# Reading a Minibinder Interface on a Cyanobacterial NUDIX Protein

## The starting design and how it sits

The target is a NUDIX domain-containing protein from Cyanophyceae, and the sequence shown may be one domain of it. NUDIX enzymes typically hydrolyze nucleoside diphosphates linked to another group.

Target sequence: MTTKQIRKQSKALRAALVYTRRRGTALVETPAGILLVSEDGERFSLPGGAANRNEMRIQAAIRELREETGLRAVSVQYLFCHMGGVRQRGAFLNRNHHKVFLIEAEGEPTPMQEIKAICFYQPGDSRRLSKSTRKILKRYLTLKSQEERRQSSSEAPPQ

The binder is a 90-residue helical minibinder.

Starting binder sequence: MTLREKADARVQRIKRKFRERVKKLSPKDKIRFASVMEAMIPDDDELESFSDEELDRYFEEIEVILEEALDTGDFDEAERKVRKVKKRYQ

The two are predicted to dock like this:
Amino acid sequence: MTTKQIRKQSKALRAALVYTRRRGTALVETPAGILLVSEDGERFSLPGGAANRNEMRIQAAIRELREETGLRAVSVQYLFCHMGGVRQRGAFLNRNHHKVFLIEAEGEPTPMQEIKAICFYQPGDSRRLSKSTRKILKRYLTLKSQEERRQSSSEAPPQ
Amino acid sequence: MTLREKADARVQRIKRKFRERVKKLSPKDKIRFASVMEAMIPDDDELESFSDEELDRYFEEIEVILEEALDTGDFDEAERKVRKVKKRYQ
Repeated sequence: MTTKQIRKQSKALRAALVYTRRRGTALVETPAGILLVSEDGERFSLPGGAANRNEMRIQAAIRELREETGLRAVSVQYLFCHMGGVRQRGAFLNRNHHKVFLIEAEGEPTPMQEIKAICFYQPGDSRRLSKSTRKILKRYLTLKSQEERRQSSSEAPPQ
Repeated sequence: MTLREKADARVQRIKRKFRERVKKLSPKDKIRFASVMEAMIPDDDELESFSDEELDRYFEEIEVILEEALDTGDFDEAERKVRKVKKRYQ
């Protein structure tokens, strides 16, 4: 049995142990901050939800953004994926796998469907966030900061 | 460097290379380009099928497909090509 065959067999065993929910997650940056939503008015998360059968995660992110806030996407950029922690739900193990998209959108966001509140996140915000949202925002802001430094170095070095 | 870290770095380089051309696309085509980008980025399970050298070759092939797509405006064909190329490594 080759190394590749052993890895393939191990992969199949791991997949049988954990059910993965495939989510599309929308990151909308505005001048007021990054758009978050809350179903209970207390804990905030990035807009998004599970992809339907035969739906790409980009399509789910766009659809969920519109359903939750009324915003209409006009530009989308895939950022990265984020794997949530494994949790026991009854007799099964599951986890959320997010594909995260940077979305430019038209319209004014308003709470829709099960959403009670929206807010605009800025660094230093003490508002309660879901664990995945906190990690995704940290990763995005780090990437953005790194890109700003790289761009500054190549365009106009300080004198 | 892990394969995930390497893939993430290559994706960022690709985004920088094409950023200005993507900005000039219509809203519809920006979304179609983003669909090609989602299709080409390997998830963790897909990355397990690559060697380090195979991943380098993969991203070189992808970059050619993306350049052609921006030259022609045919993003449906680009998505088809990306899926075909990725399948060869799985």

Every structure here is a computed model, and every verdict on binding is a prediction read from that modelled interface, not a laboratory measurement.

In the starting model, two binder helices do most of the work. Helix 1 crosses the target strand around Tyr78 and reaches toward a target helix. Its Asp8 forms a salt bridge with the target's Arg139, its Lys15 hydrogen-bonds to the backbone of Tyr78 and Leu79, and its Arg16 and Arg19 pair with Glu147. Helix 2 runs along target residues 74 to 76: binder Pro27 meets Val74, Lys30 meets Ser75, and Ile31 and Ala34 meet Val76. Farther on, Glu38 sits among Met56, Arg57, Lys99 and Phe101, with a salt bridge to Lys99. Just past helix 2, Ile41 rests against Tyr78.

Each trial below is compared with the parent sequence, meaning the best design so far.

## The loop at residue 41

Trial 1 combines two mutations, isoleucine 41 to leucine and glutamate 54 to isoleucine. Per the model, the pair probably lowers affinity for the target, so the starting design remains the parent sequence. Ile41 touches the target's Tyr78, and Leu41 touches both Tyr78 and Lys99. Residue 54, in helix 4, has no lasting contact before or after. Binder Val11 even gains contact with Tyr78, so the contacts do not explain the loss.

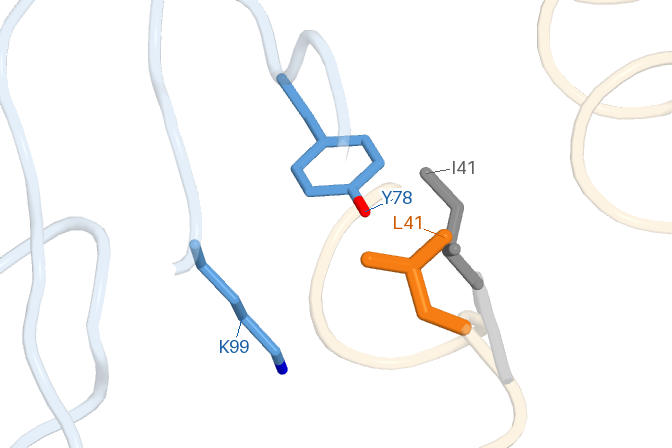
Close-up of isoleucine 41 to leucine, with the old side chain gray, the new one orange, and the target's Tyr78 and Lys99 blue. Each close-up shows one of several predicted models, with close polar atoms joined by dashes; the discussion ignores those that don't recur across predictions.

Trial 2 brings isoleucine 41 to lysine, glutamate 48 to phenylalanine and arginine 83 to glutamine. Effect on affinity, as predicted for the three together: strongly detrimental. The parent sequence stands. Before the change, Ile41 lies on Tyr78, Glu48 has no stable contact, and Arg83 only brushes Met56. Afterward the model gives no trustworthy placement, so new contacts cannot be read. One plausible factor is that lysine puts a charge where a nonpolar side chain had met the tyrosine, though the other mutations may contribute.

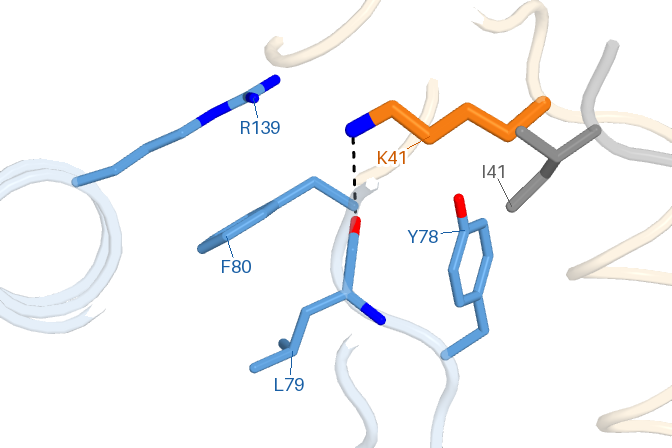
Close-up of isoleucine 41 to lysine, with the target's Tyr78, Leu79, Phe80 and Arg139.

## Residue 38, beside Lys99

Trial 3 shortens two acidic residues: glutamate 20 to aspartate in helix 1 and glutamate 38 to aspartate in helix 2. Following these mutations, binding to the target is predicted to be greatly enhanced, and the double variant becomes the parent sequence. Residue 20 has no lasting contact in either model. Asp38 keeps the salt bridge with Lys99 and the side-chain hydrogen bonds to the backbone of Arg57 and Ile58. It also gains contact with Ile58 and a hydrogen bond from its own backbone to Lys99. Elsewhere, Val11 reaches Tyr78, Gln12 bonds to the backbone of Leu79, and Asp43 pairs with Arg22. The shorter acid may suit this spot better, but the trial does not separate the two mutations.

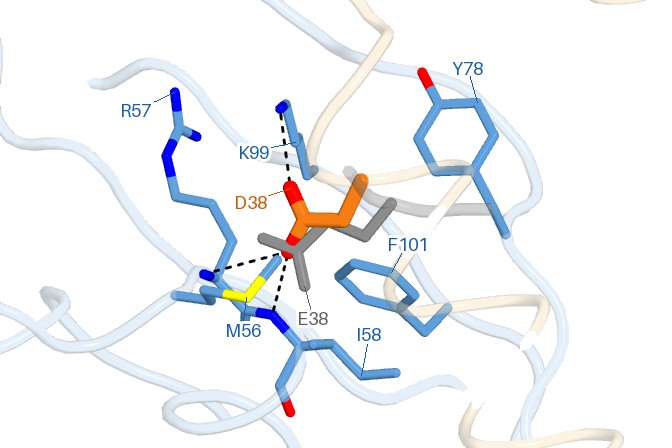
Close-up of glutamate 38 to aspartate, with the target's Met56, Arg57, Ile58, Tyr78, Lys99 and Phe101.

Trial 4 carries lysine 15 to leucine, proline 27 to glycine and aspartate 38 to glutamate. The triple variant's predicted binding underperforms the parent sequence by a wide margin, and the parent is kept. Glu38 retains the salt bridge with Lys99 but loses the backbone hydrogen bond to it, along with contact to Ile58 and Phe101. Leu15 gives up lysine's hydrogen bonds to the backbone of Tyr78 and Leu79 and only grazes Gln77 and Tyr78. Gly27, with no side chain, keeps a faint touch on Val74. Asp43 also loses its salt bridge with Arg22. The drop probably reflects these combined losses, with no single culprit identified.

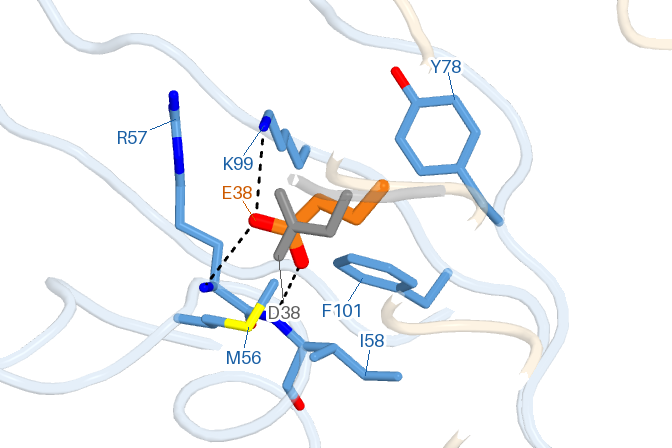
Close-up of aspartate 38 to glutamate, with the target's Met56, Arg57, Ile58, Tyr78, Lys99 and Phe101.

## Along helix 2

Trial 5 pairs lysine 30 to tyrosine with glutamine 90 to aspartate. Together they are predicted to be strongly unfavorable for binding, and the parent sequence does not change. Lys30 lightly touches the target's Ser75 and Val76, while Gln90, at the binder's far end, lightly touches Lys8 and Lys11. The variant's placement is too uncertain to show what replaces those contacts. Tyrosine's bulky ring may fit poorly along this strand, but that is only an inference, and residue 90 changed as well.

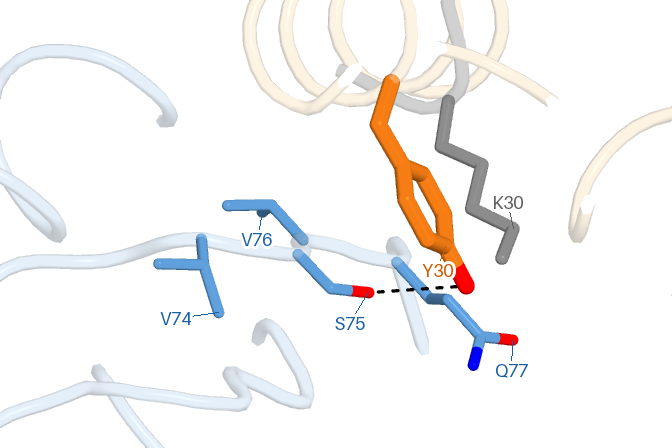
Close-up of lysine 30 to tyrosine, with the target's Val74, Ser75, Val76 and Gln77.

Trial 6 joins alanine 34 to serine, glutamate 46 to methionine and glutamate 48 to leucine. The predicted effect on binding, judged against the parent sequence, is a large reduction, so the parent holds. Ser34 still lies on Val76 and adds side-chain hydrogen bonds to the backbone of Val76 and Tyr78. Over in helix 3, Glu48 had a salt bridge with Arg14 that leucine cannot make, and Glu46 had a slight contact with Lys11 that disappears. Asp43 also loses its pairings with Arg22 and Arg57. Lost charge pairing is the likeliest reason, even though serine gains hydrogen bonds.

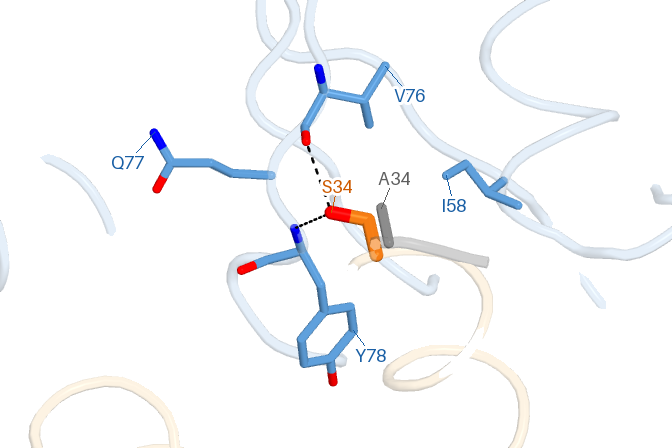
Close-up of alanine 34 to serine, with the target's Ile58, Val76, Gln77 and Tyr78.

Trial 7 includes arginine 4 to lysine, aspartate 38 to glutamine and serine 51 to tyrosine. Per the model, this set probably lowers affinity for the target a great deal, and it is not carried forward. In the parent, Arg4 lies on Cys81, Ser51 hardly meets Arg7, and Asp38 holds its full network around Arg57, Ile58 and Lys99. No reliable arrangement emerges for the variant. Glutamine is uncharged and cannot form aspartate's salt bridge with Lys99, which may account for part of the drop.

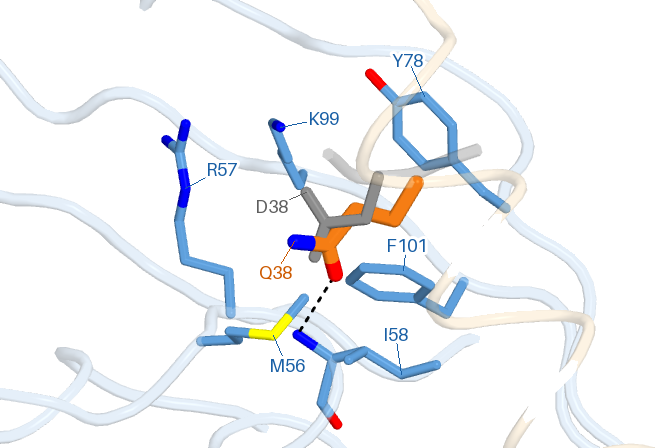
Close-up of aspartate 38 to glutamine, with the target's Met56, Arg57, Ile58, Tyr78, Lys99 and Phe101.

## Helix 1 and the target's far helix

Trial 8 is a single mutation, aspartate 8 to glutamate, near the start of helix 1. Effect on affinity, by prediction: beneficial. The variant becomes the new parent sequence. In the model before the change, Asp8 makes only marginal contact with Cys81 and Arg139. Glu8 lies against Cys81 and forms a salt bridge with Arg139. The longer acid probably reaches the arginine better. The gain comes despite binder Arg4 now sitting near the target's Arg95, a pairing of like charges.

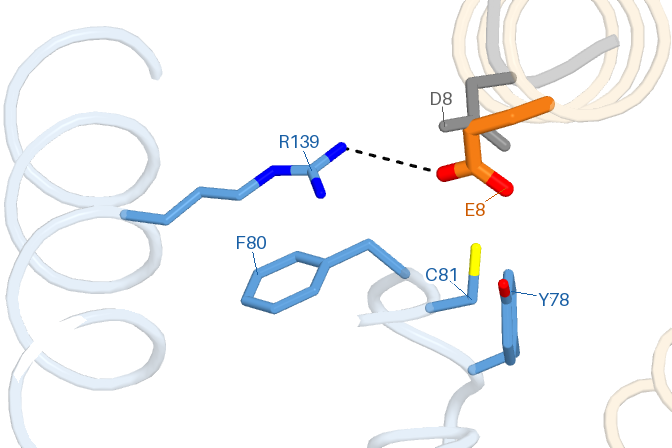
Close-up of aspartate 8 to glutamate, with the target's Tyr78, Phe80, Cys81 and Arg139.

Trial 9 changes aspartate 20 to glutamine, lysine 23 to leucine and proline 27 to histidine. Following these mutations, binding to the target is predicted to be essentially unaltered, and the parent sequence is retained. Asp20 had a salt bridge with Arg150, which the uncharged Gln20 loses. Residue 23 trades a faint touch on Gln151 for one on Gln77. At the start of helix 2, His27 rests more fully on Val74 and Ser75 than proline did. The better contact at 27 may offset the lost charge pair.

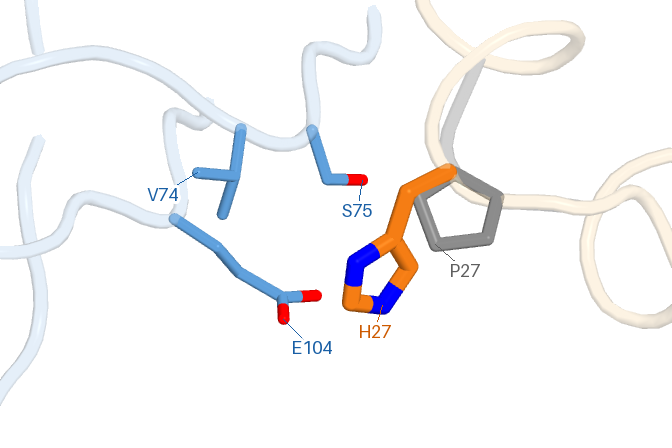
Close-up of proline 27 to histidine, with the target's Val74, Ser75 and Glu104.

## From helix 2 into helix 3

Trial 10 puts together alanine 34 to methionine and aspartate 44 to asparagine. The double variant's predicted binding falls far short of the parent sequence, which stays in place. Ala34 lies on Val76 and Gln77, and Asp44, at the start of helix 3, skims Thr20, Met83, Arg95 and His97. The model offers no dependable view of the replacements. Methionine is much larger than alanine and may crowd the strand, but the trial does not isolate it from the change at 44.

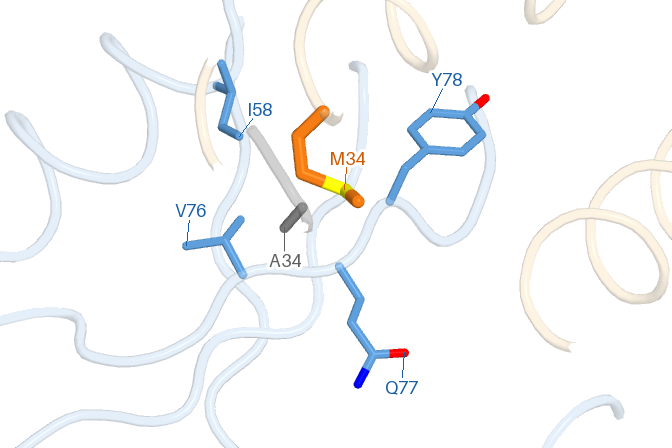
Close-up of alanine 34 to methionine, with the target's Ile58, Val76, Gln77 and Tyr78.

Trial 11 unites lysine 15 to leucine, serine 35 to alanine and aspartate 44 to proline. The combination is predicted to be favorable for binding, and it becomes the parent sequence. Leu15 loses lysine's hydrogen bonds to the backbone of Tyr78 and Leu79 but still lies on Tyr78. Ala35 settles against Ile58, where serine made only slight contact, and Pro44 rests on Met83 and His97. Asp43 gains a salt bridge with Lys99, while Glu8 loses its contact with Cys81. Firmer nonpolar contact is a reasonable explanation, shared among the three mutations.

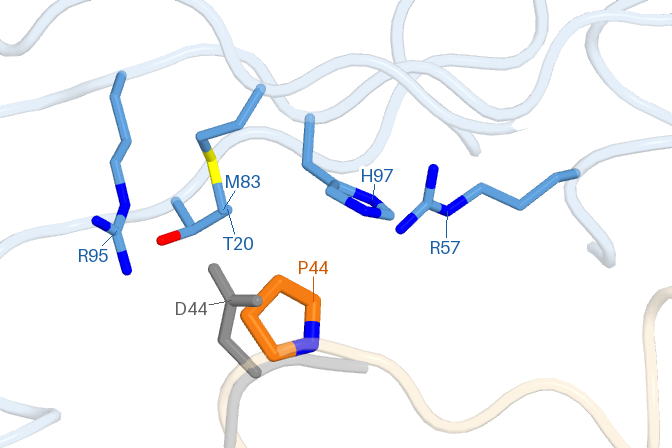
Close-up of aspartate 44 to proline, with the old binder laid onto the new pose and the target's Thr20, Arg57, Met83, Arg95 and His97.

## Nonpolar contacts and the outer positions

Trial 12 swaps one nonpolar residue for another at three sites: leucine 15 to isoleucine, isoleucine 41 to methionine and phenylalanine 50 to leucine. The predicted effect on binding, judged against the parent sequence, is neutral, and the parent remains. Residue 15 lies on Tyr78 either way. Met41 keeps Tyr78, Lys99 and the backbone hydrogen bond to Lys99, and adds Cys81. Residue 50 has no lasting contact. Similar chemistry in similar places probably explains the small effect.

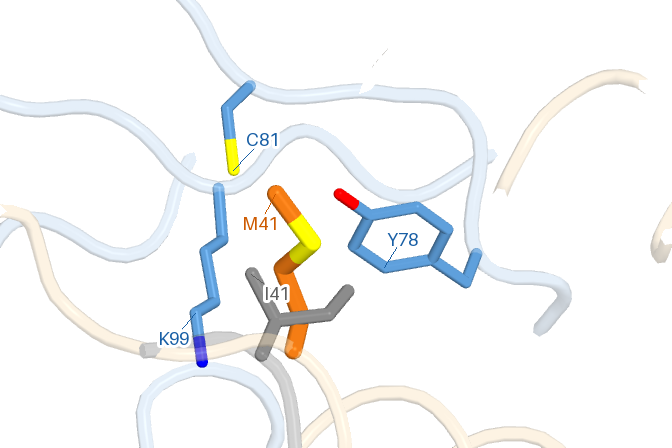
Close-up of isoleucine 41 to methionine, with the target's Tyr78, Cys81 and Lys99.

Trial 13 tests serine 51 to alanine alone. Per the model, this mutation probably does not alter affinity for the target, and the parent sequence is unchanged. Residue 51 lies in a loop and has no lasting target contact as serine or as alanine, so little interaction is there to gain or lose.

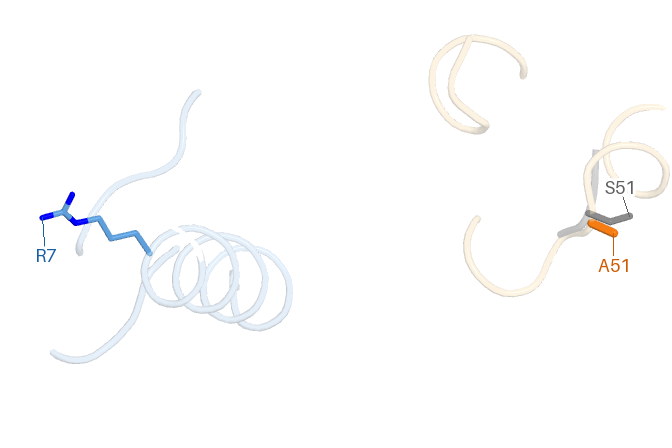
Close-up of serine 51 to alanine, with the target's Arg7.

Trial 14 contains glutamine 12 to aspartate, isoleucine 31 to valine and glutamate 54 to arginine. Effect on affinity: none expected, and the parent sequence carries on. Asp12 exchanges glutamine's hydrogen bond to the backbone of Leu79 for a salt bridge with Arg139. Glu8 loses its own salt bridge with that arginine but regains contact with Cys81. Val31 stays on Ser75 and Val76, and residue 54 remains out of contact. One charge pair seems to replace another.

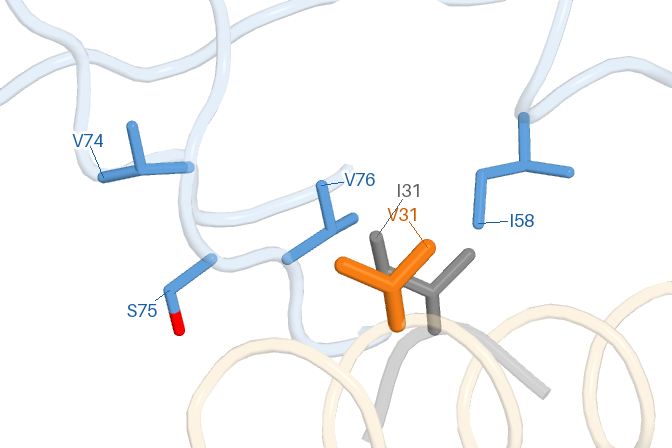
Close-up of isoleucine 31 to valine, with the target's Ile58, Val74, Ser75 and Val76.

## Residue 31 and residue 44

Trial 15 makes one mutation, isoleucine 31 to aspartate. Following it, binding to the target is predicted to be sharply reduced, and the parent sequence is kept. Ile31 lies on Ser75 and Val76 in the middle of helix 2, but the variant has no placement clear enough to interpret. Aspartate probably fails here because it sets a negative charge against nonpolar Val76.

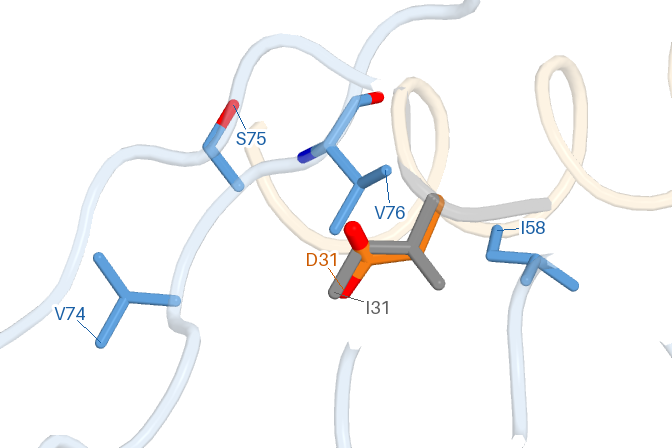
Close-up of isoleucine 31 to aspartate, with the variant laid onto the earlier design's pose and the target's Ile58, Val74, Ser75 and Val76.

Trial 16 has alanine 7 to serine, proline 44 to aspartate and glutamate 48 to leucine. The triple variant's predicted binding parallels the parent sequence, which is not replaced. Asp44 gives up proline's contact with Met83 and His97 and gains a salt bridge with Arg95. Residues 7 and 48 lack lasting contact in both models, while Glu8 regains Cys81. At position 44, a charge pair may compensate for the lost nonpolar contact.

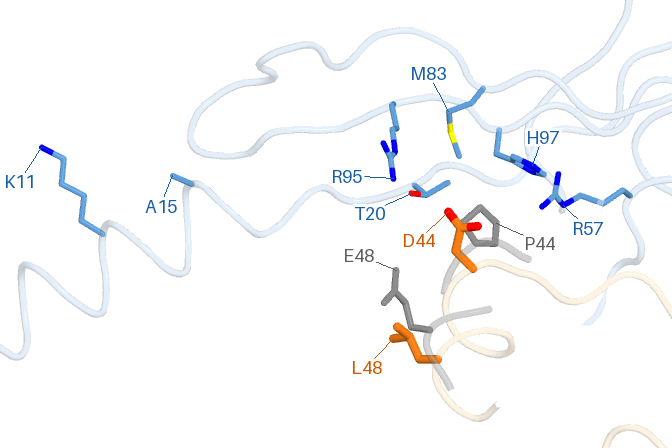
Close-up of proline 44 to aspartate and glutamate 48 to leucine, with the target's Lys11, Ala15, Thr20, Arg57, Met83, Arg95 and His97.

## The design that stands at the end

The best design is the one from trial 11. It differs from the start by glutamate 8, leucine 15, aspartate 20, alanine 35, aspartate 38 and proline 44, and its predicted binding is far better than the starting design's.

Final binder sequence: MTLREKAEARVQRILRKFRDRVKKLSPKDKIRFAAVMDAMIPDPDELESFSDEELDRYFEEIEVILEEALDTGDFDEAERKVRKVKKRYQ

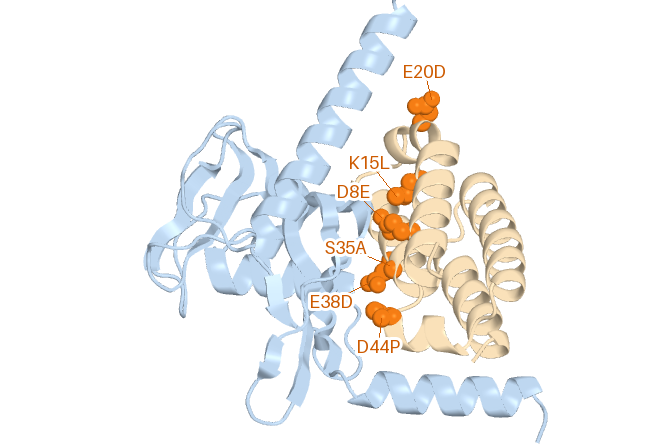
The whole final complex, with the target pale blue, the binder pale orange, and the side chains that differ from the start shown as orange spheres.

## What this target wants from a binder

The predictions favor a nonpolar stripe bordered by well-placed acids. The stripe faces target residues 74 to 78. At binder position 31, isoleucine serves well and valine appears tolerable, while aspartate, tested alone, is strongly disfavored. Position 34 seems best left as alanine: serine and methionine both appear in much weaker variants, though always with other mutations. Position 15 accepts leucine or isoleucine against Tyr78. At 41, isoleucine and methionine look comparable, leucine comes with a loss that the contacts leave unexplained, and lysine appears in a much weaker variant.

Among the acids, position 8 gives the clearest lesson, because glutamate alone improves on aspartate and pairs with Arg139. At 38, aspartate is favored beside Lys99 and the backbone of Arg57 and Ile58. Variants with glutamate or glutamine there fare far worse, but never as single changes. Asp43 adds salt bridges with Arg22, Arg57 and Lys99 in the final model, although it was never mutated.

Other sites are more forgiving. Proline and aspartate at 44 look equivalent in the final background, by different contacts, and alanine at 51 changes little. The main things to avoid are a charge set against the nonpolar stripe and, more tentatively, added bulk at 30 or 34. A new hydrogen bond or contact is no guarantee either: the variants with serine 34 and leucine 41 gained contacts there and were still predicted to bind less well.